# Reshaping a nanobody against a bacterial single-stranded DNA-binding protein

A phenylalanine juts from a β-strand of this bacterial single-stranded DNA-binding protein, offering a flat, greasy ring among charged neighbours. The starting nanobody was modelled over that patch.

Target sequence: MGFFNKVVLLGNCTRNPEVRYVPGRDLAVAKFGLAVNRKQKDKEETMFIDIVAFGKLGEICGEYLTKGSPVLVEGRLSQNVWEQEGQKRSKHEVIAENIQLVSSRRDKGGDYSSGSDGGFSSGGSGSSDDFSEDDIPF

Starting nanobody: EVKLVESGGGLVQPGGSLRLSCAASGSSETFRVSGWYRQTPGKQRDLVADINGADSTEYGDSVKGRFTISRDNTKNTVYLQMNSLKPEDTAVYYCYGLDLFFDFYWGQGTQVTVSS

The two are predicted to dock like this:
Amino acid sequence: MGFFNKVVLLGNCTRNPEVRYVPGRDLAVAKFGLAVNRKQKDKEETMFIDIVAFGKLGEICGEYLTKGSPVLVEGRLSQNVWEQEGQKRSKHEVIAENIQLVSSRRDKGGDYSSGSDGGFSSGGSGSSDDFSEDDIPF
Amino acid sequence: EVKLVESGGGLVQPGGSLRLSCAASGSSETFRVSGWYRQTPGKQRDLVADINGADSTEYGDSVKGRFTISRDNTKNTVYLQMNSLKPEDTAVYYCYGLDLFFDFYWGQGTQVTVSS
């Protein structure tokens, strides 16, 4: 049979990634939430979905992502099913296969490059000459 | 409430094969990482194999090429096919899993003995 399951999402982390290592080895498992916005005229929708990343990709998520970080996620959709108090519950999440760190002029997480801000222009990429920092790109 | 139940252990001659199974019982069905460790007499537990939600597998050096881990998500069961068994593979084999809530579980262990 032909099988295909692919998800591509661009959004912002809803929290700092939670990272665990399998005991006795260096396999990382990272989990974070992703807020994916959609705007249509007078309506704005946000979809929330959890992202799980394994191994080196999980380490990268834990090292470089924090709440608010913009990120592009490619992966597959996975459905988890379990029982709680006799009731079946289900939840979808994305198993990440690729993560792209999106450049941002926002608050940097930590002091990466530290060019972002001495209160002047500590921006990462996309230098804007006029420092109008009230804008929030979407 | 979640229990990992191993089966398939036993006595086998060198060069033989065994297939271990590990099924989750109780209410939780999905694990982010599932696999096997073993404890050889006189040694600490060592990784045998695991498989994660990205379908990546890892094997301990001493079993690579001889053992194969696989899983059936519809049955929430993990399998370890052990071929070309050697006396040094004699150990208690423990199934383990990391669940959706990042809780870690161990099975009770199943004895594998490779002896002529």

The ring belonged to target Phe54, in a site that also included Arg20, Lys31, Trp82 and Glu93 on strands and Val22 and Pro23 on a loop. Every structure and binding outcome here was computed rather than measured. Each candidate added mutations to the baseline, meaning the best binder up to that point. Residues are numbered sequentially along each chain, without an antibody numbering scheme.

## Phenylalanine 102 to leucine and phenylalanine 104 to aspartate

In CDR3, the binder's third binding loop, Phe102 lay against target Glu18, Arg20 and Val29, and Phe104 against target Val22 and Pro23. The candidate was predicted to associate far more readily and became the baseline.

Leu102 kept those neighbours and added a backbone hydrogen bond to target Arg20, which also formed a salt bridge with Asp104 and met binder Leu98. Engaging both the charge and the hydrocarbon stem of this arginine probably helped.

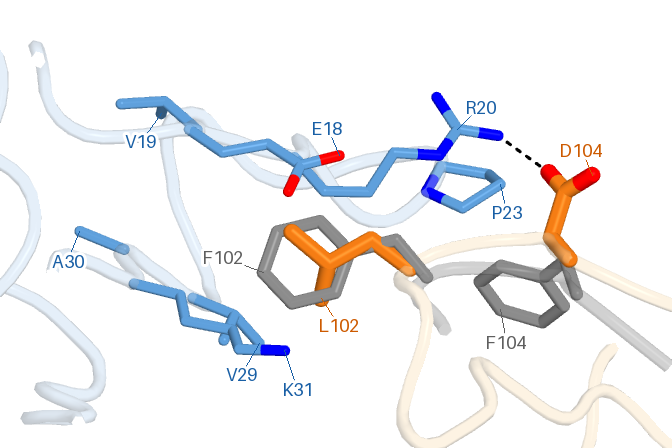
Phenylalanine 102 to leucine and phenylalanine 104 to aspartate, with old side chains gray, new ones orange, and target residues, including Arg20, blue. These views use one predicted model apiece and draw its polar contacts as dashes; the text counts only contacts that most of the models share.

## Arginine 32 to serine and alanine 54 to valine

Arg32 in CDR1 touched target Val29 and Phe54 and paired with Glu93, although it sat near the similarly charged Lys31. Binder Ala54 in CDR2 touched target Phe54. Predicted affinity fell, and the baseline stood.

Binder Val54 still met the ring, but Ser32 only grazed the surface. Serine was probably too short to replace arginine's packing and salt bridge.

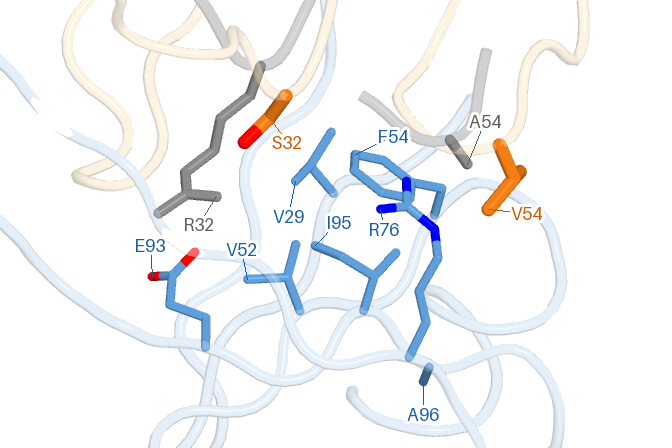
Arginine 32 to serine and alanine 54 to valine, beside target Val29, Phe54 and Glu93.

## Valine 33 to leucine, asparagine 52 to aspartate, glycine 53 to tryptophan and leucine 102 to glutamate

Binder Val33 touched target Val22, Asn52 touched target Phe54, and the backbones of Gly53 and Leu102 bonded to target Arg76 and Arg20, respectively. These mutations weakened the modelled interaction and were dropped.

The nanobody adopted a different pose, with Trp53 on target Val22 and the other three lacking stable contacts. The shift obscured which mutation was responsible.

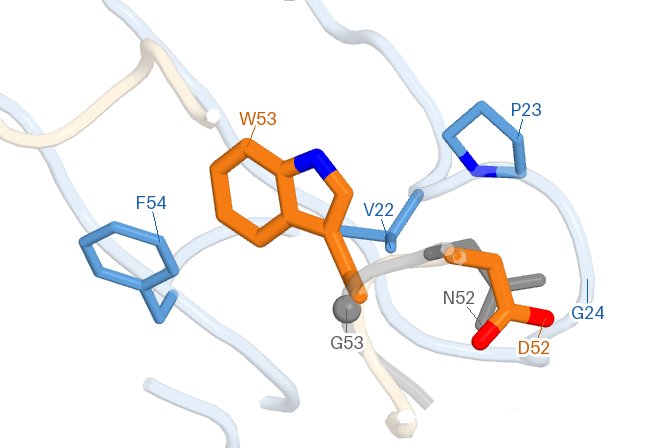
Glycine 53 to tryptophan and asparagine 52 to aspartate, with the earlier binder superposed, near target Val22 and Phe54.

## Glycine 53 to leucine and phenylalanine 101 to leucine

Binder Gly53 offered its backbone to target Arg76, while Phe101 leaned on target Trp82. According to the model, this pair probably lowered affinity, so it was set aside.

Leu53 kept the bond and reached target Phe54, but Leu101 left Trp82. Losing that contact between aromatic rings may have outweighed the gain.

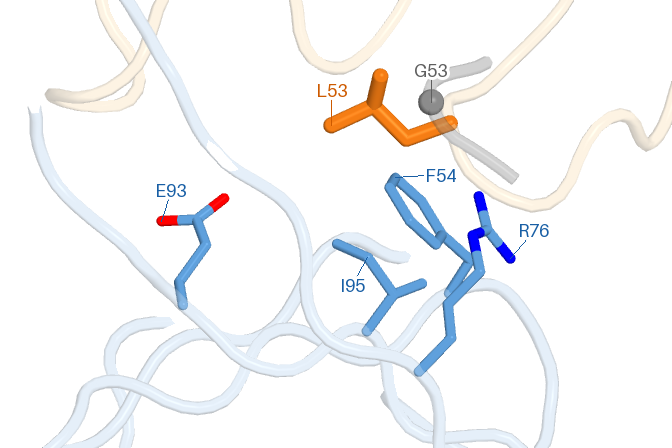
Glycine 53 to leucine, beside target Phe54 and Arg76.

## Valine 33 to proline and asparagine 52 to glutamate

Binder Val33 and Asn52 rested on target Val22 and Phe54, respectively. Predicted engagement faded sharply, and neither mutation was kept.

No reliable pose emerged. Proline might have distorted CDR1, or glutamate's charge might have suited the ring poorly.

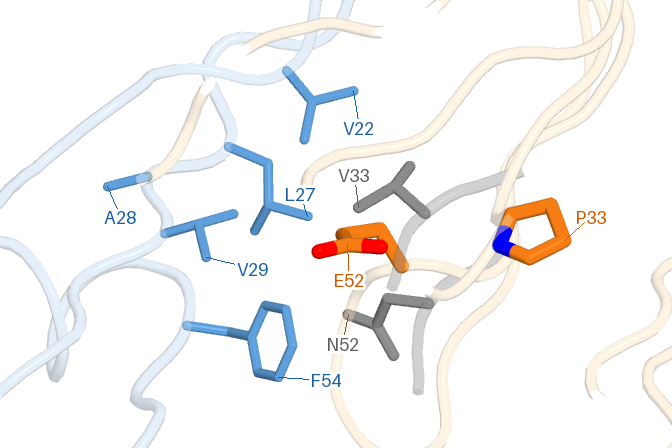
Valine 33 to proline and asparagine 52 to glutamate, with target Val22 and Phe54.

## Arginine 32 to glycine and glycine 53 to serine

Binder Arg32 supplied packing and the salt bridge to target Glu93, and Gly53 bonded to target Arg76. The candidate was computed to bind far worse than the baseline and was discarded.

Its placement was too uncertain to interpret, though stripping away the side chain at 32 was a plausible cause.

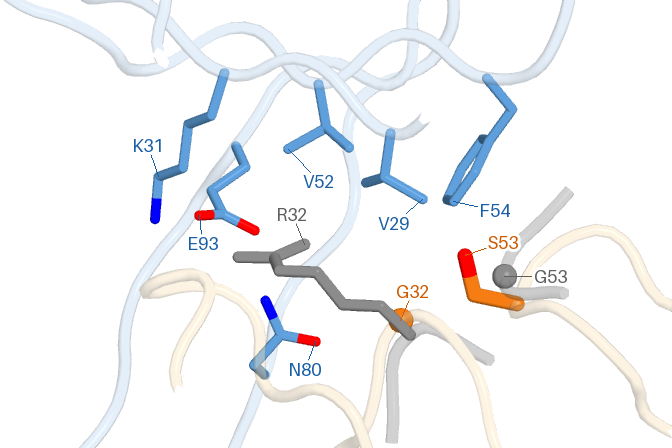
Arginine 32 to glycine and glycine 53 to serine, with target Phe54 and Glu93.

## Leucine 100 to arginine and aspartate 104 to leucine

In CDR3, Leu100 sat against target Asn80 and Trp82, while Asp104 paired with target Arg20. The candidate was predicted to associate far less readily, leaving the baseline in place.

The model could not settle on a pose. Leucine could not have kept the salt bridge, and extra positive charge may have been unwelcome near the target's basic residues.

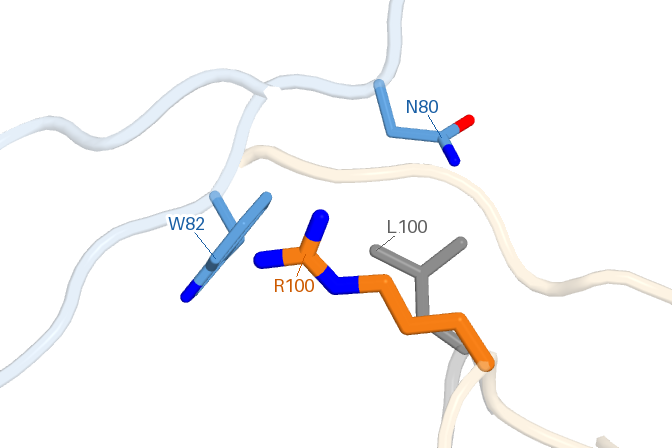
Leucine 100 to arginine, superposed on the earlier pose beside target Asn80 and Trp82.

## Tyrosine 96 to glutamine and leucine 102 to phenylalanine

Binder Tyr96 covered target Val22 and Pro23, and Leu102 lay along target Glu18, Arg20 and Val29. Computed affinity fell steeply, and the pair was abandoned.

No dependable contacts could be read. Phenylalanine had been accommodated at 102 in the starting design, which cast suspicion, without proof, on losing the Tyr96 ring.

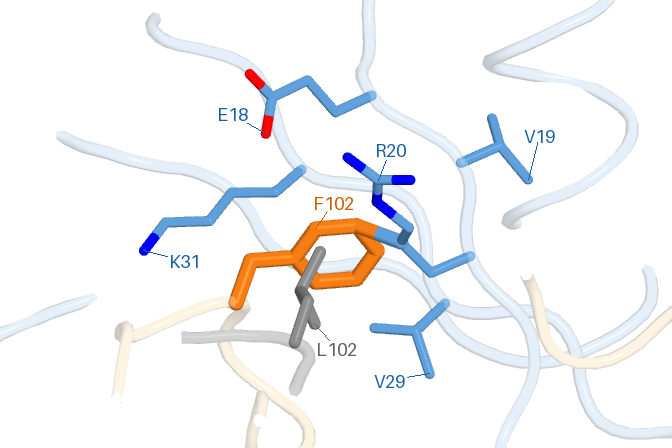
Leucine 102 to phenylalanine, with target Glu18, Arg20 and Val29.

## Arginine 32 to tyrosine and aspartate 103 to glutamate

Binder Arg32 still paired with target Glu93 close to Lys31, whereas Asp103 had no stable partner. These mutations strengthened the predicted interaction and entered the baseline.

Tyr32 nestled against target Val29, Lys31, Val52, Phe54 and Glu93, hydrogen-bonding to both charged residues. Binder Glu103 merely brushed target Arg20, and Leu100 slipped off target Trp82. The contacts suggested that tyrosine suited this partly greasy, partly charged patch while removing a repulsion, although it was not tested alone.

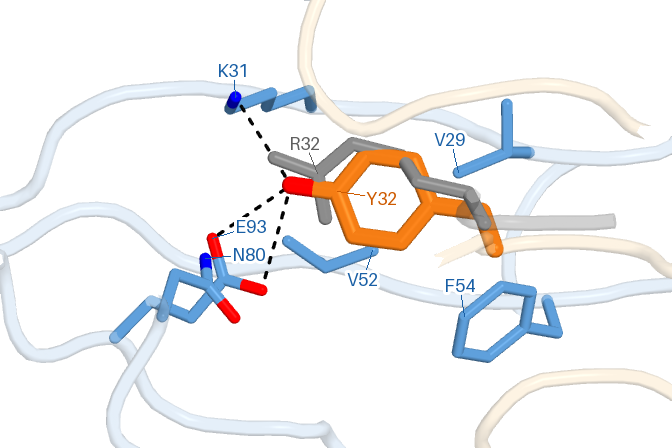
Arginine 32 to tyrosine, among target Lys31, Val52, Phe54 and Glu93.

## Tyrosine 32 to phenylalanine and aspartate 50 to asparagine

Binder Tyr32 bridged target Lys31 and Glu93, while Asp50 in CDR2 skimmed target Val22 and Arg25. The model indicated that these mutations probably lowered affinity, and neither was retained.

Phe32 stayed against target Val52, Phe54 and Glu93 but lacked both hydrogen bonds, implicating the missing hydroxyl. Asn50 remained peripheral, though binder Glu58 also lost its packing against target Arg25.

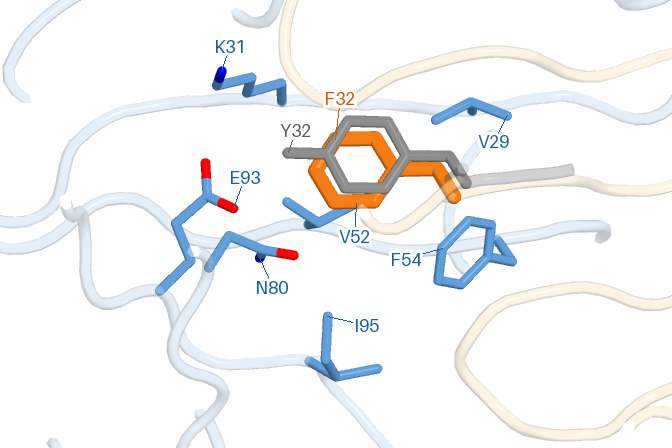
Tyrosine 32 to phenylalanine, among target Lys31, Phe54 and Glu93.

## Tyrosine 32 to tryptophan and leucine 102 to glutamate

Binder Tyr32 filled the patch beside target Phe54, and Leu102 touched target Glu18 and Arg20. Modelled engagement faded dramatically, so the baseline stayed.

With no trustworthy pose, explanations were speculative: tryptophan may have been too bulky, or the new glutamate repelled by target Glu18.

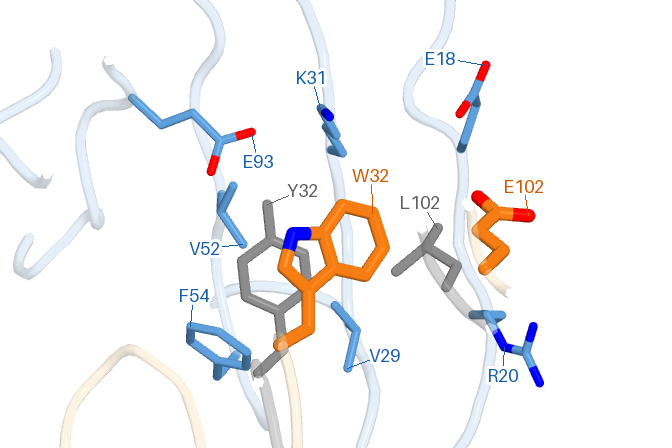
Tyrosine 32 to tryptophan and leucine 102 to glutamate, with target Glu18, Arg20 and Phe54.

## Glutamate 29 to valine, threonine 30 to arginine, aspartate 50 to threonine and leucine 100 to histidine

Binder Glu29 had no stable contact, Thr30 grazed target Val81, and Asp50 grazed target Val22 and Arg25. Leu100 touched target Asn80 and bonded through its backbone to Lys31. The candidate was a better predicted binder, and all four mutations were carried forward.

His100 preserved those contacts and regained target Trp82, a plausible source of the improvement. Binder Val29 and Arg30 only skimmed the target's Ser78 to Val81 stretch, and Thr50 had no lasting partner.

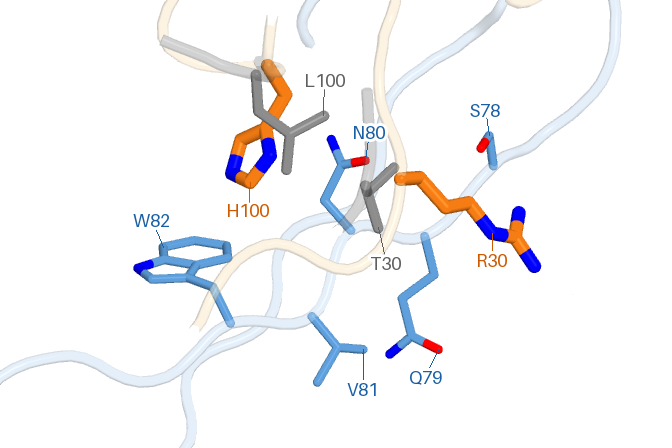
Leucine 100 to histidine and threonine 30 to arginine, along target Ser78 to Trp82.

## Serine 34 to methionine and glycine 53 to isoleucine

Binder Ser34 had no consistent contact, and Gly53 held its backbone bond to target Arg76. The candidate was predicted to associate about as readily as the baseline, which was retained.

Met34 found no partner. Ile53 kept the bond and reached target Phe54 and Ile95, while Tyr32 lost target Val29, perhaps an even trade.

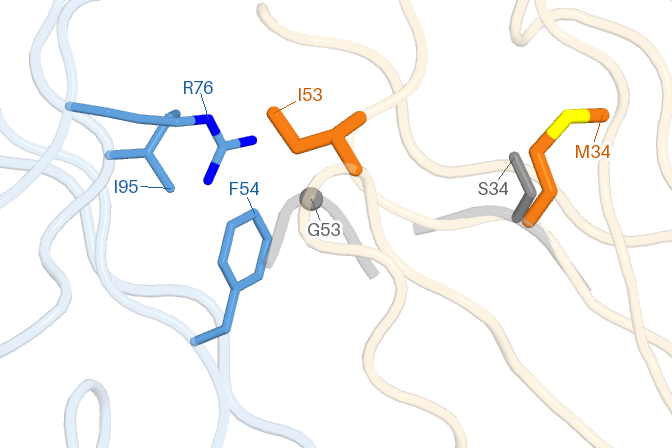
Serine 34 to methionine and glycine 53 to isoleucine, with target Phe54, Arg76 and Ile95.

## Tyrosine 32 to phenylalanine, glycine 53 to alanine, leucine 98 to valine and leucine 102 to phenylalanine

Binder Tyr32 bonded to target Lys31 and Glu93, and Gly53 to target Arg76. Both leucines touched target Arg20. Predicted affinity fell, and the set was rejected.

Ala53 and Phe102 added packing, but Phe32 lacked the hydrogen bonds and the shorter Val98 lost steady contact. Those losses probably dominated.

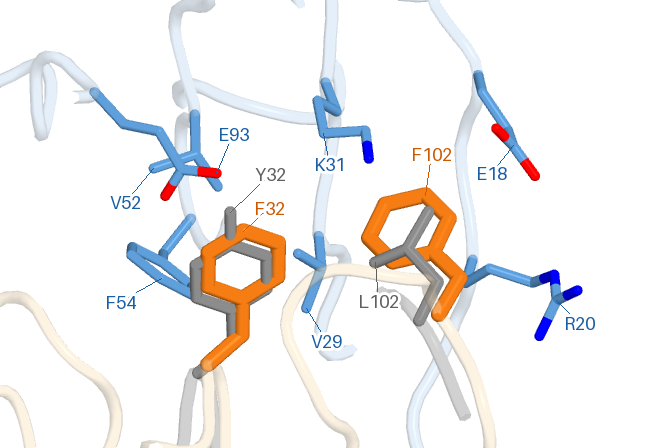
Tyrosine 32 to phenylalanine and leucine 102 to phenylalanine, near target Arg20, Lys31 and Phe54.

## Tyrosine 32 to phenylalanine, asparagine 52 to glutamine, leucine 98 to methionine and leucine 102 to phenylalanine

Binder Tyr32 and Asn52 shared target Phe54, while Leu98 and Leu102 shared target Arg20. This combination greatly weakened the computed interaction and was not kept.

All four replacements found packing partners, but the hydrogen bonds from 32 and 102 vanished, Met98 left target Arg20, and His100 left target Asn80. Greasy contact apparently could not compensate.

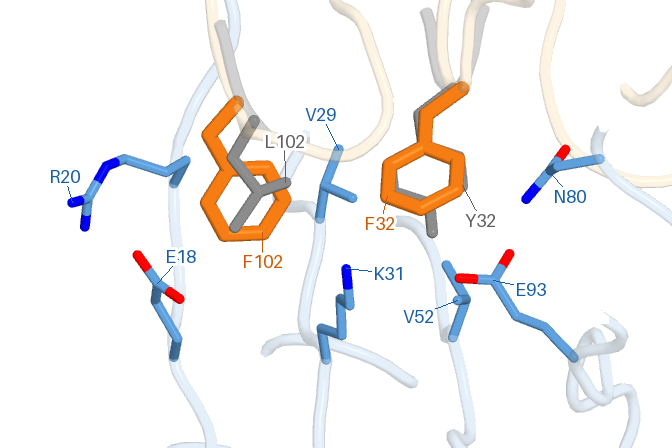
Tyrosine 32 to phenylalanine and leucine 102 to phenylalanine, near target Arg20, Asn80 and Glu93.

## Valine 29 to isoleucine and histidine 100 to tyrosine

Binder Val29 brushed target Val81, and His100 rested on target Asn80 and Trp82. By the model's estimate, these mutations probably did not alter affinity, and the baseline stood.

Tyr100 kept the backbone bond to target Lys31 and exchanged Trp82 for Glu93. Binder Ile29 picked up target Trp82, possibly offsetting the loss.

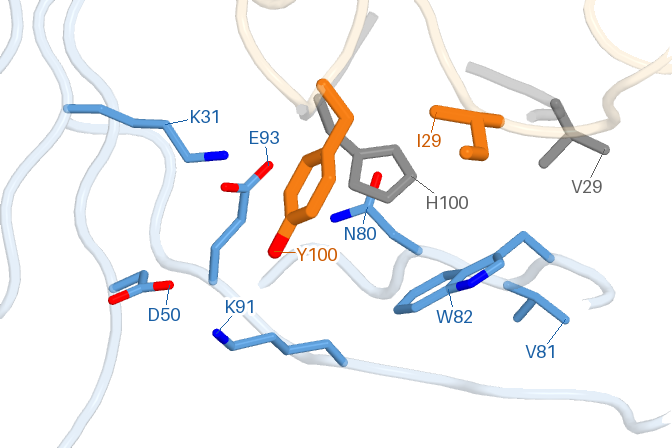
Valine 29 to isoleucine and histidine 100 to tyrosine, near target Asn80, Trp82 and Glu93.

## Tyrosine 32 to glutamine, asparagine 52 to valine, phenylalanine 101 to tryptophan and leucine 102 to asparagine

Binder Tyr32 and Asn52 met target Phe54, Phe101 met target Trp82, and Leu102 met target Glu18 and Arg20. Engagement likely faded in the prediction, and the mutations were dropped.

Each replacement kept those partners, and Gln32 even bonded to target Lys31 and Glu93. However, it packed less broadly than tyrosine, and binder Gly53, Tyr96 and His100 lost contacts. New hydrogen bonds elsewhere seemingly did not repay this.

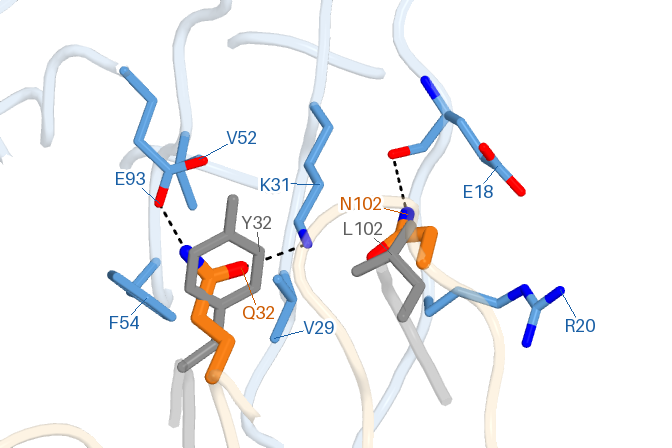
Tyrosine 32 to glutamine and leucine 102 to asparagine, near target Glu18, Lys31 and Glu93.

## Asparagine 52 to threonine, glycine 53 to isoleucine, histidine 100 to methionine and glutamate 103 to arginine

Binder Asn52 touched target Phe54, Gly53 bonded to target Arg76, His100 met target Asn80 and Trp82, and Glu103 grazed target Arg20. The candidate was predicted to bind about as well as the baseline and did not replace it.

Those contacts survived, and Thr52, Ile53 and Met100 added target Leu27, Ile95 and Lys91, respectively. Tyr32 again lost target Val29, which may have cancelled the gains.

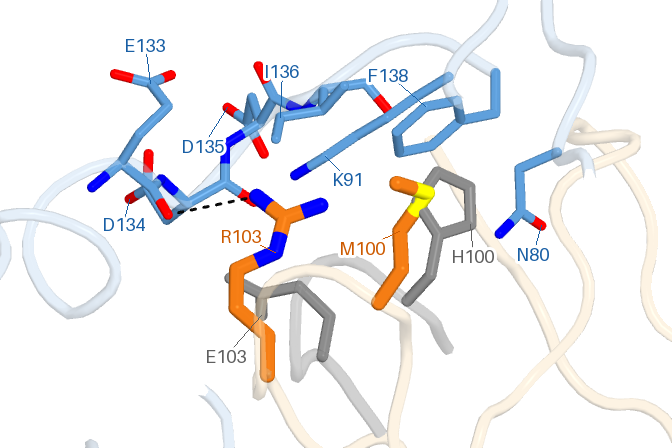
Histidine 100 to methionine and glutamate 103 to arginine, with target Asn80, Lys91 and the acidic tail around Asp134.

## What the target favored

The best design was the twelfth candidate, with a confidently modelled interface and far better predicted binding than the start. Its accumulated mutations left it with Val29, Arg30, Tyr32, Thr50, His100, Leu102, Glu103 and Asp104.

Final nanobody: EVKLVESGGGLVQPGGSLRLSCAASGSSVRFYVSGWYRQTPGKQRDLVATINGADSTEYGDSVKGRFTISRDNTKNTVYLQMNSLKPEDTAVYYCYGLDHFLEDYWGQGTQVTVSS

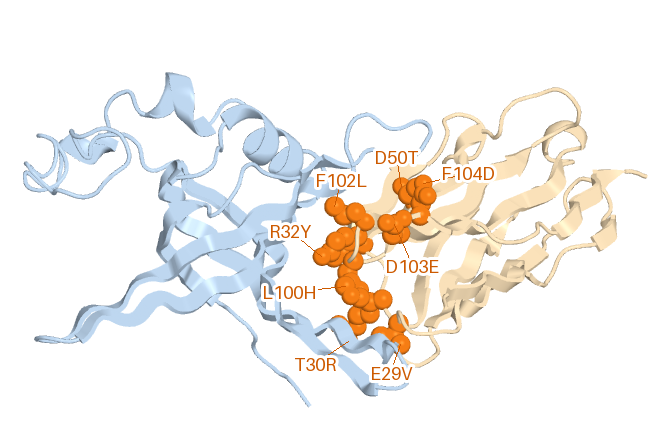
The whole final complex, with the target pale blue, the binder pale orange, and side chains that differ from the start as orange spheres.

Because mutations always came in groups, preferences at single positions remained inferences. The predictions favored tyrosine at binder position 32, with a ring for target Val52 and Phe54 and a hydroxyl for Lys31 and Glu93. Around target Arg20, they favored leucines at binder positions 98 and 102 and aspartate at 104. They also favored keeping binder Tyr96 over target Val22 and Pro23, and binder Phe101 against target Trp82.

Binder position 100 appeared to accept histidine, tyrosine or methionine, and position 53 glycine or isoleucine, each preserving its backbone hydrogen bond. The predictions disfavored candidates that lost the ring or hydroxyl at 32, enlarged that ring, put polar residues or phenylalanine at 102, or gave up the salt bridge at 104. Extra contacts elsewhere brought no predicted gain when these central ones were sacrificed.